The target is ribonuclease HII from Pseudomonadota, with this sequence: MTTLICGVDEAGRGPLAGAVYAAAVVLNPDMPILGLADSKKLSEKKRDALAILIQQHALAWAVASSSVDEIDQMNILQASLLAMQRAVEQMQAKFSHVLSSHDVLVQVDGNQRPKLMLPCEAIVKGDSKVQAISAASILAKTARDAELYQLDQLYPAYGFAKHKGYPTAEHMALLKQHGVSAIHRRSYAPVKALIAVEVIY

The starting design is an 85-residue minibinder: SEEAEALDQESVAQFEALDDADSDDEAMALVRRIYRRARRSAERLRALIFILKWQIEVMPEYPRRNRFLRRMLRRARRALRRAER

Predicted complex (target, then binder):
């Protein structure tokens, strides 16, 4: 009886817009995926290619998110942990036929643990130590970037495809020019400051 | 302009790398490298100062890292005053 490792990571705590994403992955030792150890150094193209391989060859995986409204209501740390919880729960639901016959240990990147029914531990530098965490990192970041490309189409005035929601000088200038959109994180200081000015007048 | 756009893309890469950093040691090493390359440029020092303030805000659960980031903020502000002379 072999304990399966479920790697978990989030992406998108820093951007001013969009949801925060998390992924859960259980890798298949019979279908190894090369290049996971270097995930932080991957170009976007290579990351996208690895995401496809992970989805094709993993024993189980899921991607989940916490919305802008949830980030604003609870804060970014708690919203990130909620996204991680959702990723694990969705993976268990989708792949119960694979997972139900094994003990599963969840290993989460970082120093904070989501609330889970499964055994869980936080692994500092987990992306470099645990291949399943590296795979989760790739899926979460790919999903987050895909949302920003979609948001660029829906809100073309803000340049989301270029700055990925980060508070660059261009993004801040466009926020001042066009105002705060529905998908901006209103609890974040640069956005909140703009809302406060608008309310006064 | 091409220079403003290049600085923005440099900033995106720095935000992403810090957002993705797994440990205090990794984040600290990255900040030291950014500072070393920026210390003679007022423009890059202003960008770094904003990034450091931002990281402290969005990652409050890392008190050791954030103490280091606050020290680097003071250092970057001093360097900025020198660069602006």

The site on the target includes an acidic cluster (Asp9, Glu10, Asp109, Asp127), a loop carrying Arg13 and Gly14, and a stretch running from Lys162 through Tyr166 and Pro167 to Glu170. Target Lys40, Leu77, Asn111, Lys141 and Tyr188 also face the binder, which meets the site with its three helices and two loops. All structures and binding outcomes described here come from computation, and none has been measured.

## Mutant 1: Phe15His

Say we put Phe15His into the binder's first helix. Is the prediction a gain, a loss or no real change in binding?

A gain, and the edit is carried forward. Histidine lies against target Tyr166 and Pro167 just as phenylalanine does, so its own contacts do not explain the improvement. Elsewhere on the helix, binder Asp8 gains a hydrogen bond to target Thr168 and contact with Glu170, and binder Asp19 settles against target Tyr166. The smaller, more polar ring may let the helix sit more snugly.

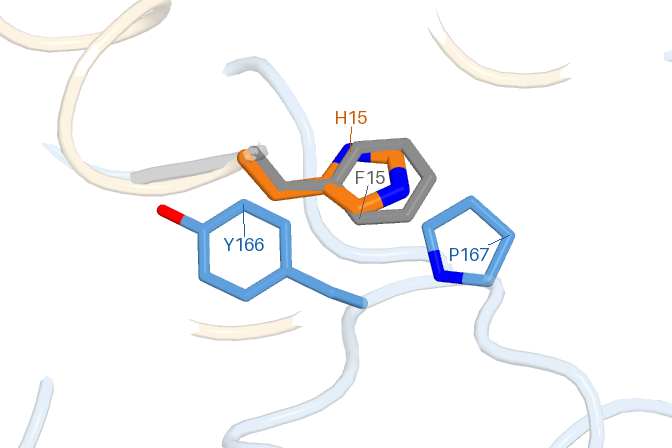
Phe15His, with the old side chain in gray, the new one in orange, and target Tyr166 and Pro167 in blue. Only one of the repeated predictions is pictured each time, with dashes for its possible hydrogen bonds; only those that persist from model to model count as bonds in the text.

## Mutant 2: Asp8Ala

Were the binder to carry Asp8Ala, how would it fare against the best design so far?

It is predicted to do worse, so Asp8 stays. This first-helix aspartate hydrogen-bonds to target Thr168 and the backbone of Ala169 and Glu170. Alanine only grazes Glu170, and binder Gln9 also loses its bond to the backbone of target Lys162. Those bonds apparently outweigh the cost of placing a negative charge near Glu170.

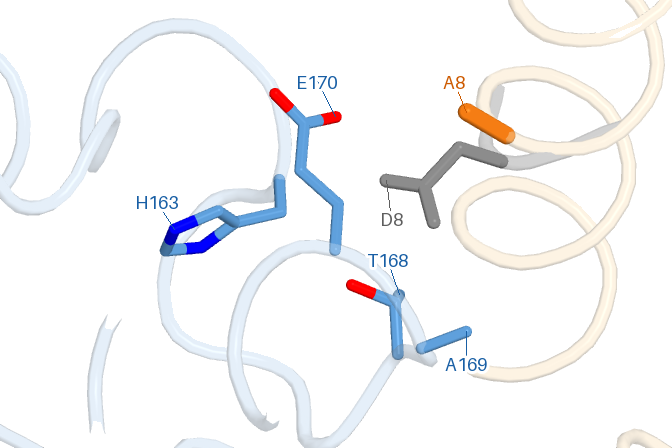
Asp8Ala beside target His163, Thr168, Ala169 and Glu170.

## Mutant 3: Met59Glu

If Met59Glu were adopted in the loop after the binder's third helix, would it be worth keeping?

No, predicted binding declines. Methionine rests against target Arg13, whereas glutamate forms a salt bridge with it. Binder Glu61 already pairs with that arginine in the best design so far, so a second acid may add too little to repay the lost packing and the cost of shedding water.

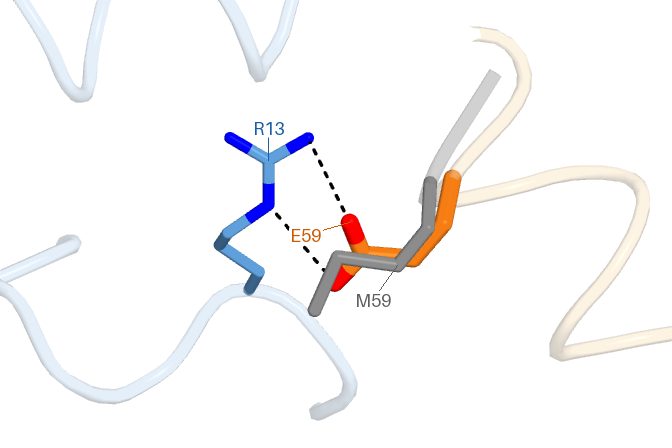
Met59Glu next to target Arg13.

## Mutant 4: Asp22Lys

Which label fits the predicted binding of the Asp22Lys mutant: gain, loss or neutral?

Gain, and Lys22 joins His15 in the best design so far. In the loop after the binder's first helix, aspartate pairs with target Lys40 and shares a backbone hydrogen bond with Lys125, but sits near the like charges of Asp109 and Asp127. Lysine instead forms salt bridges with target Asp9 and Glu10, bonds to the Glu10 backbone and lies against Asp109. The likely benefit is that repulsion from the acidic cluster becomes attraction.

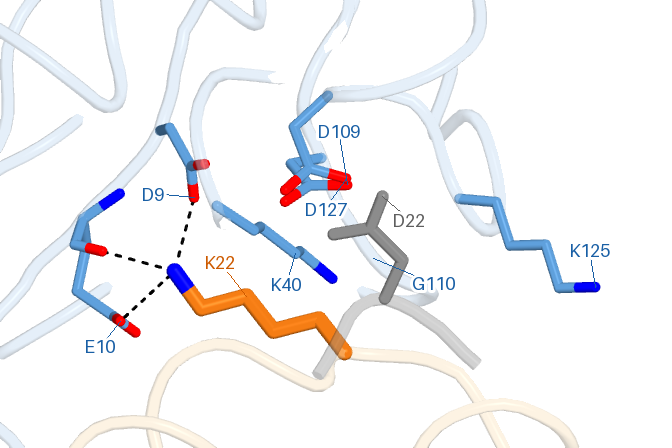
Asp22Lys among target Asp9, Glu10, Lys40, Asp109, Lys125 and Asp127.

## Mutant 5: Phe50Met

Suppose we build Phe50Met into the binder's third helix. Should we expect a gain, a loss or no real change?

No real change is predicted, and Phe50 stays. Its ring rests on target Pro167, while methionine only brushes Pro167 and Met172. Close aromatic packing here seems to contribute little, at least when another hydrophobic side chain takes its place.

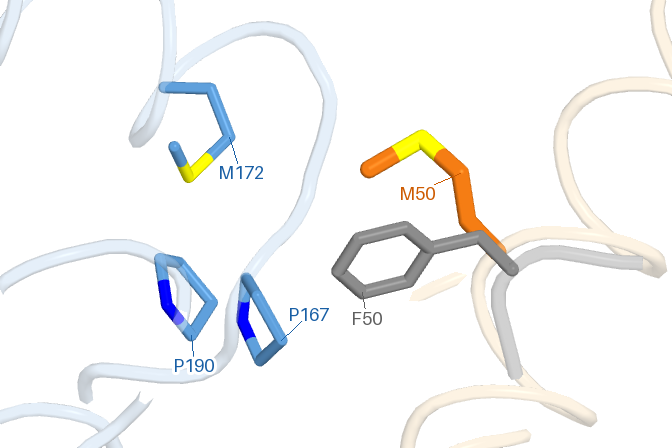
Phe50Met with target Pro167, Met172 and Pro190.

## Mutant 6: Ala21Leu

How would a binder carrying Ala21Leu compare with the best design so far?

It is predicted to be on par, so the edit is dropped. From the loop after the first helix, alanine hardly reaches target Lys40, and leucine makes fuller contact. Binder Lys22 also meets target Gly110, but binder Asp20 loses its backbone hydrogen bond to Lys40. These small changes may cancel.

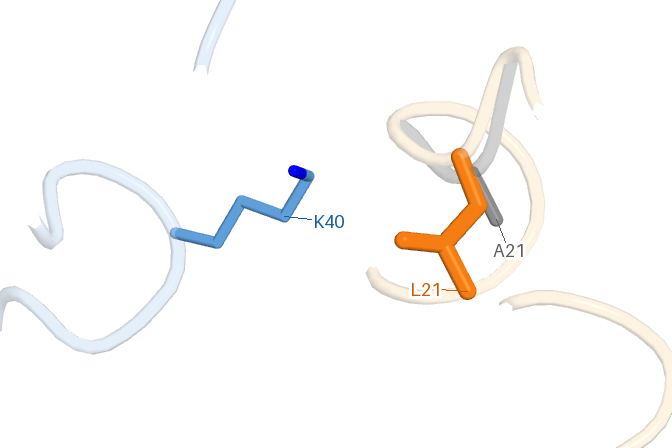
Ala21Leu beside target Lys40.

## Mutant 7: Asp20His

Would Asp20His, at the end of the binder's first helix, be worth keeping?

Not especially; predicted binding barely changes, and Asp20 stays. Aspartate makes a salt bridge with target Lys141 and, through its backbone, a hydrogen bond to Lys40. Histidine gives up both and leans against Lys40. Either that packing compensates or the original polar contacts are worth little.

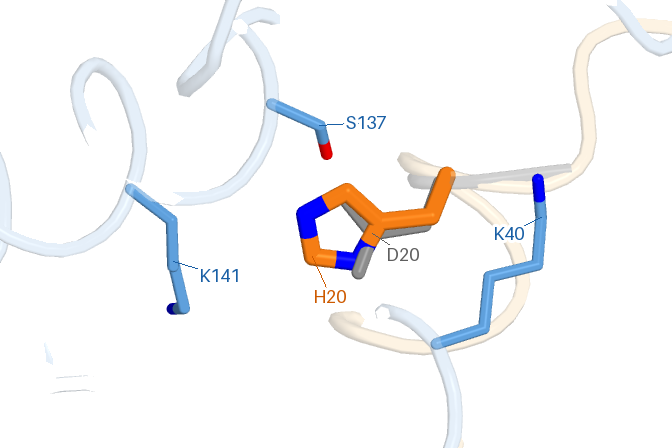
Asp20His with target Lys40, Ser137 and Lys141.

## Mutant 8: Asp20Glu

Is the Asp20Glu mutant a predicted gain, a loss or neutral?

Neutral, so aspartate again remains. Glutamate preserves the charge and the backbone hydrogen bond to target Lys40, but loses the salt bridge to Lys141. Two different replacements now forgo that bridge without a clear penalty, which suggests it bears little of the load.

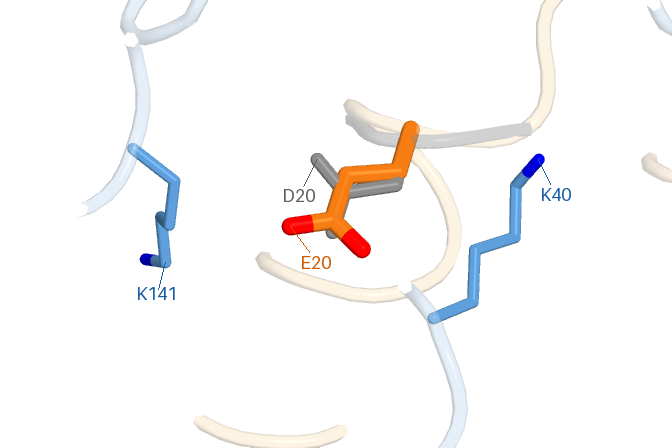
Asp20Glu with target Lys40 and Lys141.

## Mutant 9: Tyr62Thr

Say we engineer Tyr62Thr into the binder. Does modelled binding rise, fall or hold steady?

It falls sharply, and Tyr62 stays. In the loop after the third helix, tyrosine lies against target Asn111, while the shorter threonine finds no lasting contact. Binder Val58 also loses its backbone bond to target Arg13, and binder Asp8 its bonds to target Thr168 and Ala169. Such scattered losses suggest that the ring helps position the whole binder.

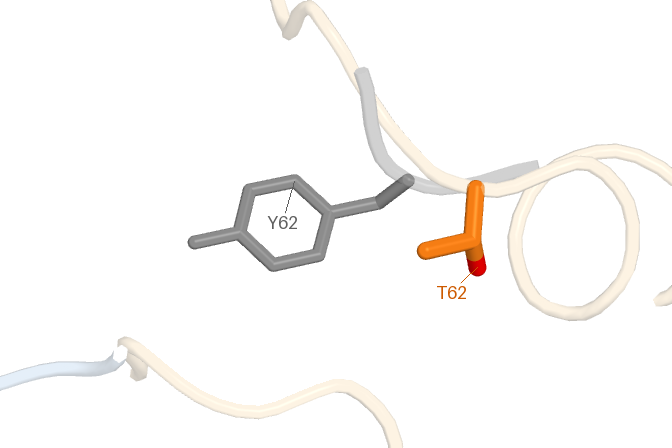
Tyr62Thr, with the old binder laid onto the new pose and no target residue near enough to be drawn.

## Mutant 10: Glu61His

Were the same binder loop to carry Glu61His, how would it fare against the best design so far?

Far worse, by prediction, so Glu61 stays. Glutamate forms a salt bridge with target Arg13, fits against Leu77 and Gln112, and bonds through its backbone to Asn111. Histidine manages only glancing contact with target Asn75 and Leu77, and binder Asp8 again loses hydrogen bonds. Lost charge or an ill-fitting ring could be responsible, and this mutant alone cannot separate the two.

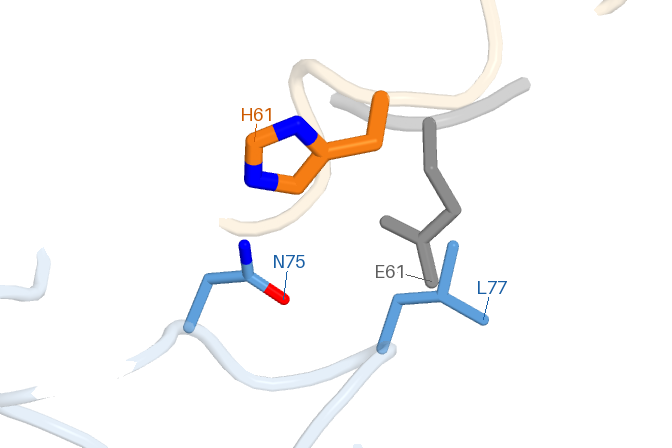
Glu61His near target Asn75 and Leu77, with the old binder laid onto the new pose.

## Mutant 11: Val12Leu

If Val12Leu were adopted in the binder's first helix, would it earn its place?

Not especially; computed binding is about the same, and Val12 stays. Both side chains touch target His163, and leucine also reaches Tyr166. Meanwhile binder Asp8, Gln9 and Asp20 each lose a contact, so the extra bulk may be offset by small adjustments along the helix.

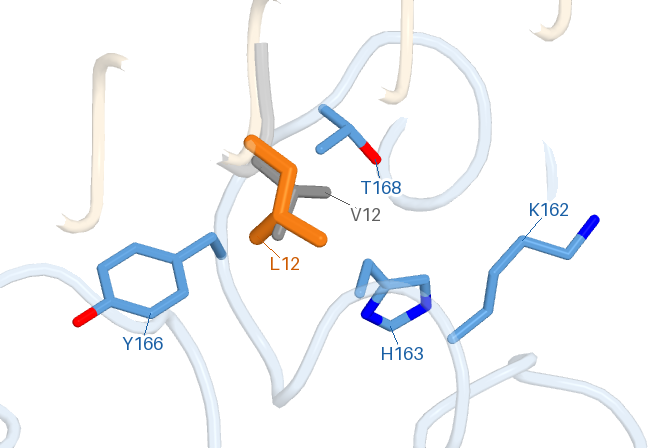
Val12Leu with target Lys162, His163, Tyr166 and Thr168.

## Mutant 12: Glu16Arg

How should we label Glu16Arg, in the binder's first helix: gain, loss or neutral?

Neutral in the prediction, so Glu16 stays. Both residues lie against target Tyr166. Arginine turns an unfavorable approach to target Asp145 into a salt bridge, but comes near the positive Arg47, Arg144 and Lys164. On a patch of such mixed charge, the reversal probably trades one repulsion for another.

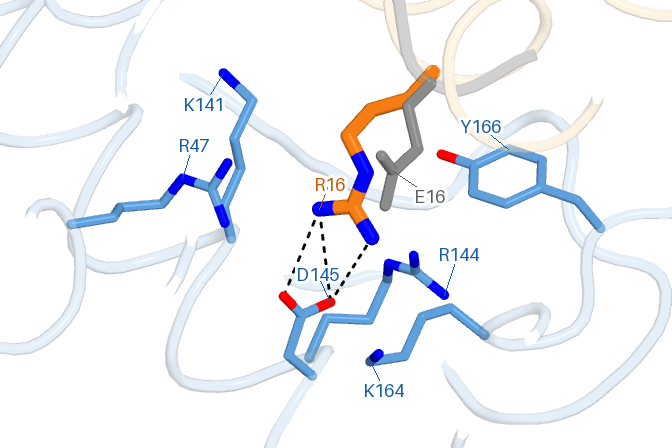
Glu16Arg among target Arg47, Lys141, Arg144, Asp145, Lys164 and Tyr166.

## Mutant 13: Asp19Pro

Suppose we introduce Asp19Pro late in the binder's first helix. Gain, loss or no real change?

A large predicted loss, and Asp19 stays. Aspartate hydrogen-bonds to target Tyr166 and the backbone of Gly14, whereas proline holds no consistent contact. Binder Asp8 and Asp20 lose interactions too. Proline lacks both the carboxylate and the backbone amide hydrogen that a helix uses, so missing bonds and local distortion may both contribute.

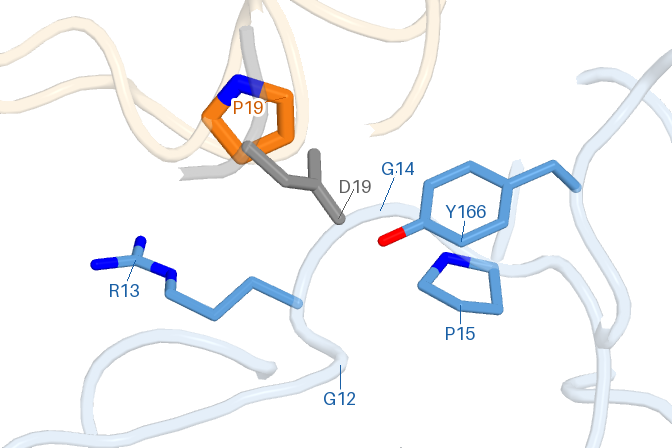
Asp19Pro with target Gly12, Arg13, Gly14, Pro15 and Tyr166.

## Mutant 14: Lys22Ile

With Lys22Ile, how would the binder stand relative to the best design so far?

It is expected to bind less well, so Lys22 stays. Isoleucine still touches target Asp109, but cannot reproduce the salt bridges to Asp9 and Glu10 or the bond to the Glu10 backbone. This supports the inference that the acidic cluster rewards positive charge more than simple filling of space.

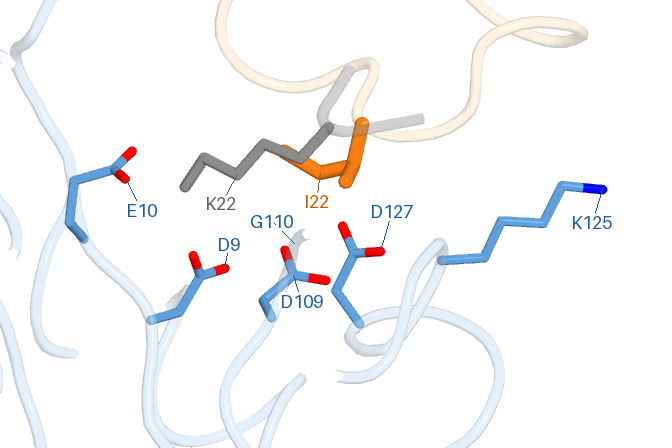
Lys22Ile among target Asp9, Glu10, Asp109, Gly110, Lys125 and Asp127.

## Mutant 15: Val58Lys

Would Val58Lys, at the end of the binder's third helix, be worth adopting?

Not especially; predicted binding hardly moves, and Val58 stays. Lysine keeps both the backbone hydrogen bond to target Arg13 and the packing against Tyr188, while contacts elsewhere are gained and lost. Its flexible hydrocarbon stem can probably stand in for valine.

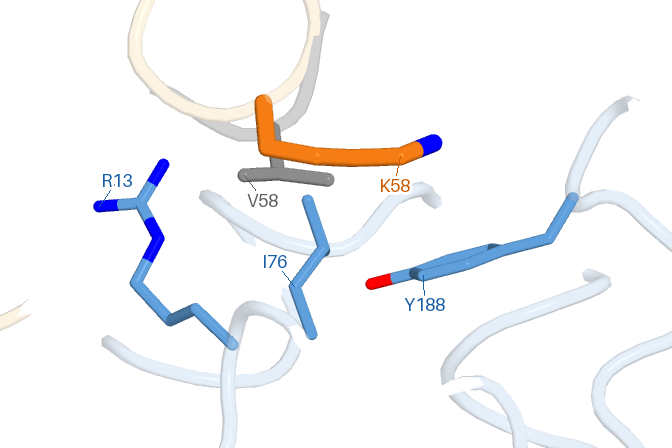
Val58Lys with target Arg13, Ile76 and Tyr188.

## Mutant 16: Glu61Asn

Does the Glu61Asn mutant count as a gain, a loss or neutral?

It is predicted to be neutral, and Glu61 stays. Asparagine replaces the salt bridge to target Arg13 with a hydrogen bond and adds another to Asn111. It retains the backbone bond to Asn111 and the fit against Leu77 and Gln112. Set beside Glu61His, this suggests that keeping these contacts matters more than carrying a negative charge.

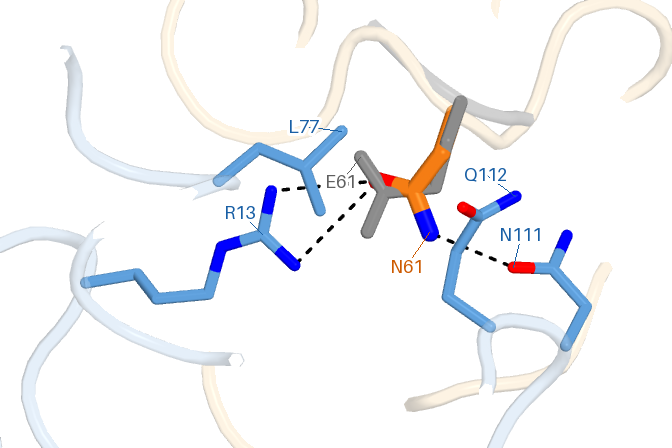
Glu61Asn with target Arg13, Leu77, Asn111 and Gln112.

## Mutant 17: Val58Trp

Say we engineer Val58Trp into the binder. Is the prediction a gain, a loss or no real change?

A large loss, so Val58 stays. Valine touches target Tyr188 and bonds to Arg13 through its own backbone. Tryptophan spreads over Arg13, Gly14 and Tyr188 and bonds to the Arg13 backbone instead, while binder Asp8 loses its bonds to target Thr168 and Ala169. Since flexible lysine is tolerated here, the broad, rigid ring may be levering the binder out of position despite its added local contact.

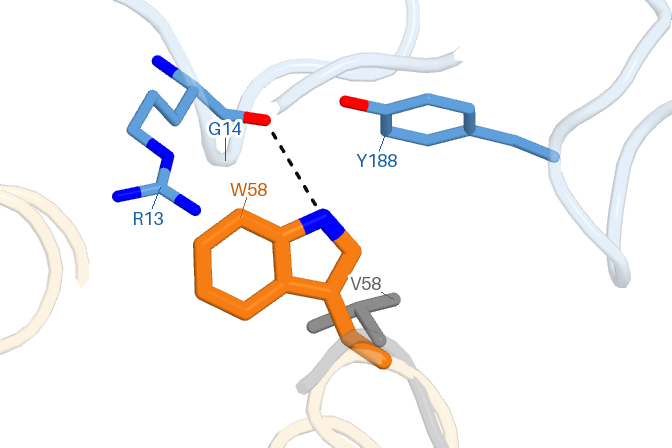
Val58Trp near target Arg13, Gly14 and Tyr188, with the old binder laid onto the new pose.

## The resulting design

The best design overall carries Phe15His and Asp22Lys: SEEAEALDQESVAQHEALDDAKSDDEAMALVRRIYRRARRSAERLRALIFILKWQIEVMPEYPRRNRFLRRMLRRARRALRRAER

It is predicted to bind far better than the starting design, and its interface is modelled with confidence.

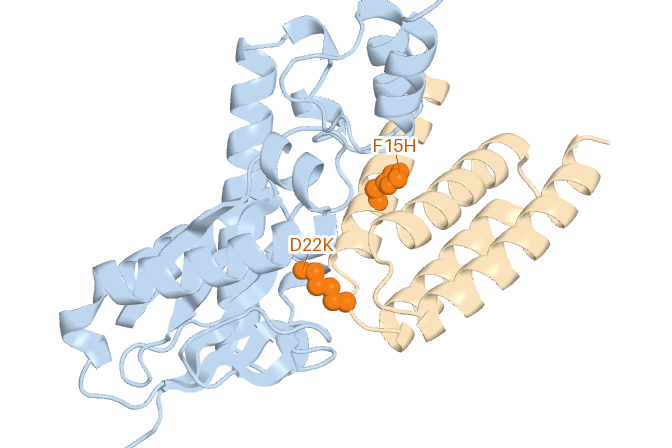
The whole final complex, with the target in pale blue, the binder in pale orange, and binder His15 and Lys22 as orange spheres.

## What this target wants

The predictions favor lysine at binder position 22, reaching target Asp9 and Glu10, over an acidic or hydrophobic residue. Along the first helix they favor histidine over phenylalanine at 15, and aspartates at 8 and 19 that hydrogen-bond to the target's backbone and side chains. Around target Arg13 and Asn111, they favor a compact or flexible residue at binder position 58, methionine over glutamate at 59, a well-fitting polar side chain such as glutamate or asparagine at 61, and tyrosine at 62. Binder Trp54 lies against target Gly14, Leu16, Pro167, Tyr188 and Pro190, though no mutant tests its importance.

Binder positions 12, 16, 20, 21 and 50 tolerate the replacements tried, with no clear predicted benefit, and an added contact or salt bridge does not by itself mean a better design. The edits to avoid most, by prediction, are proline at 19, tryptophan at 58, histidine at 61 and threonine at 62, each of which also disturbs contacts elsewhere in the interface.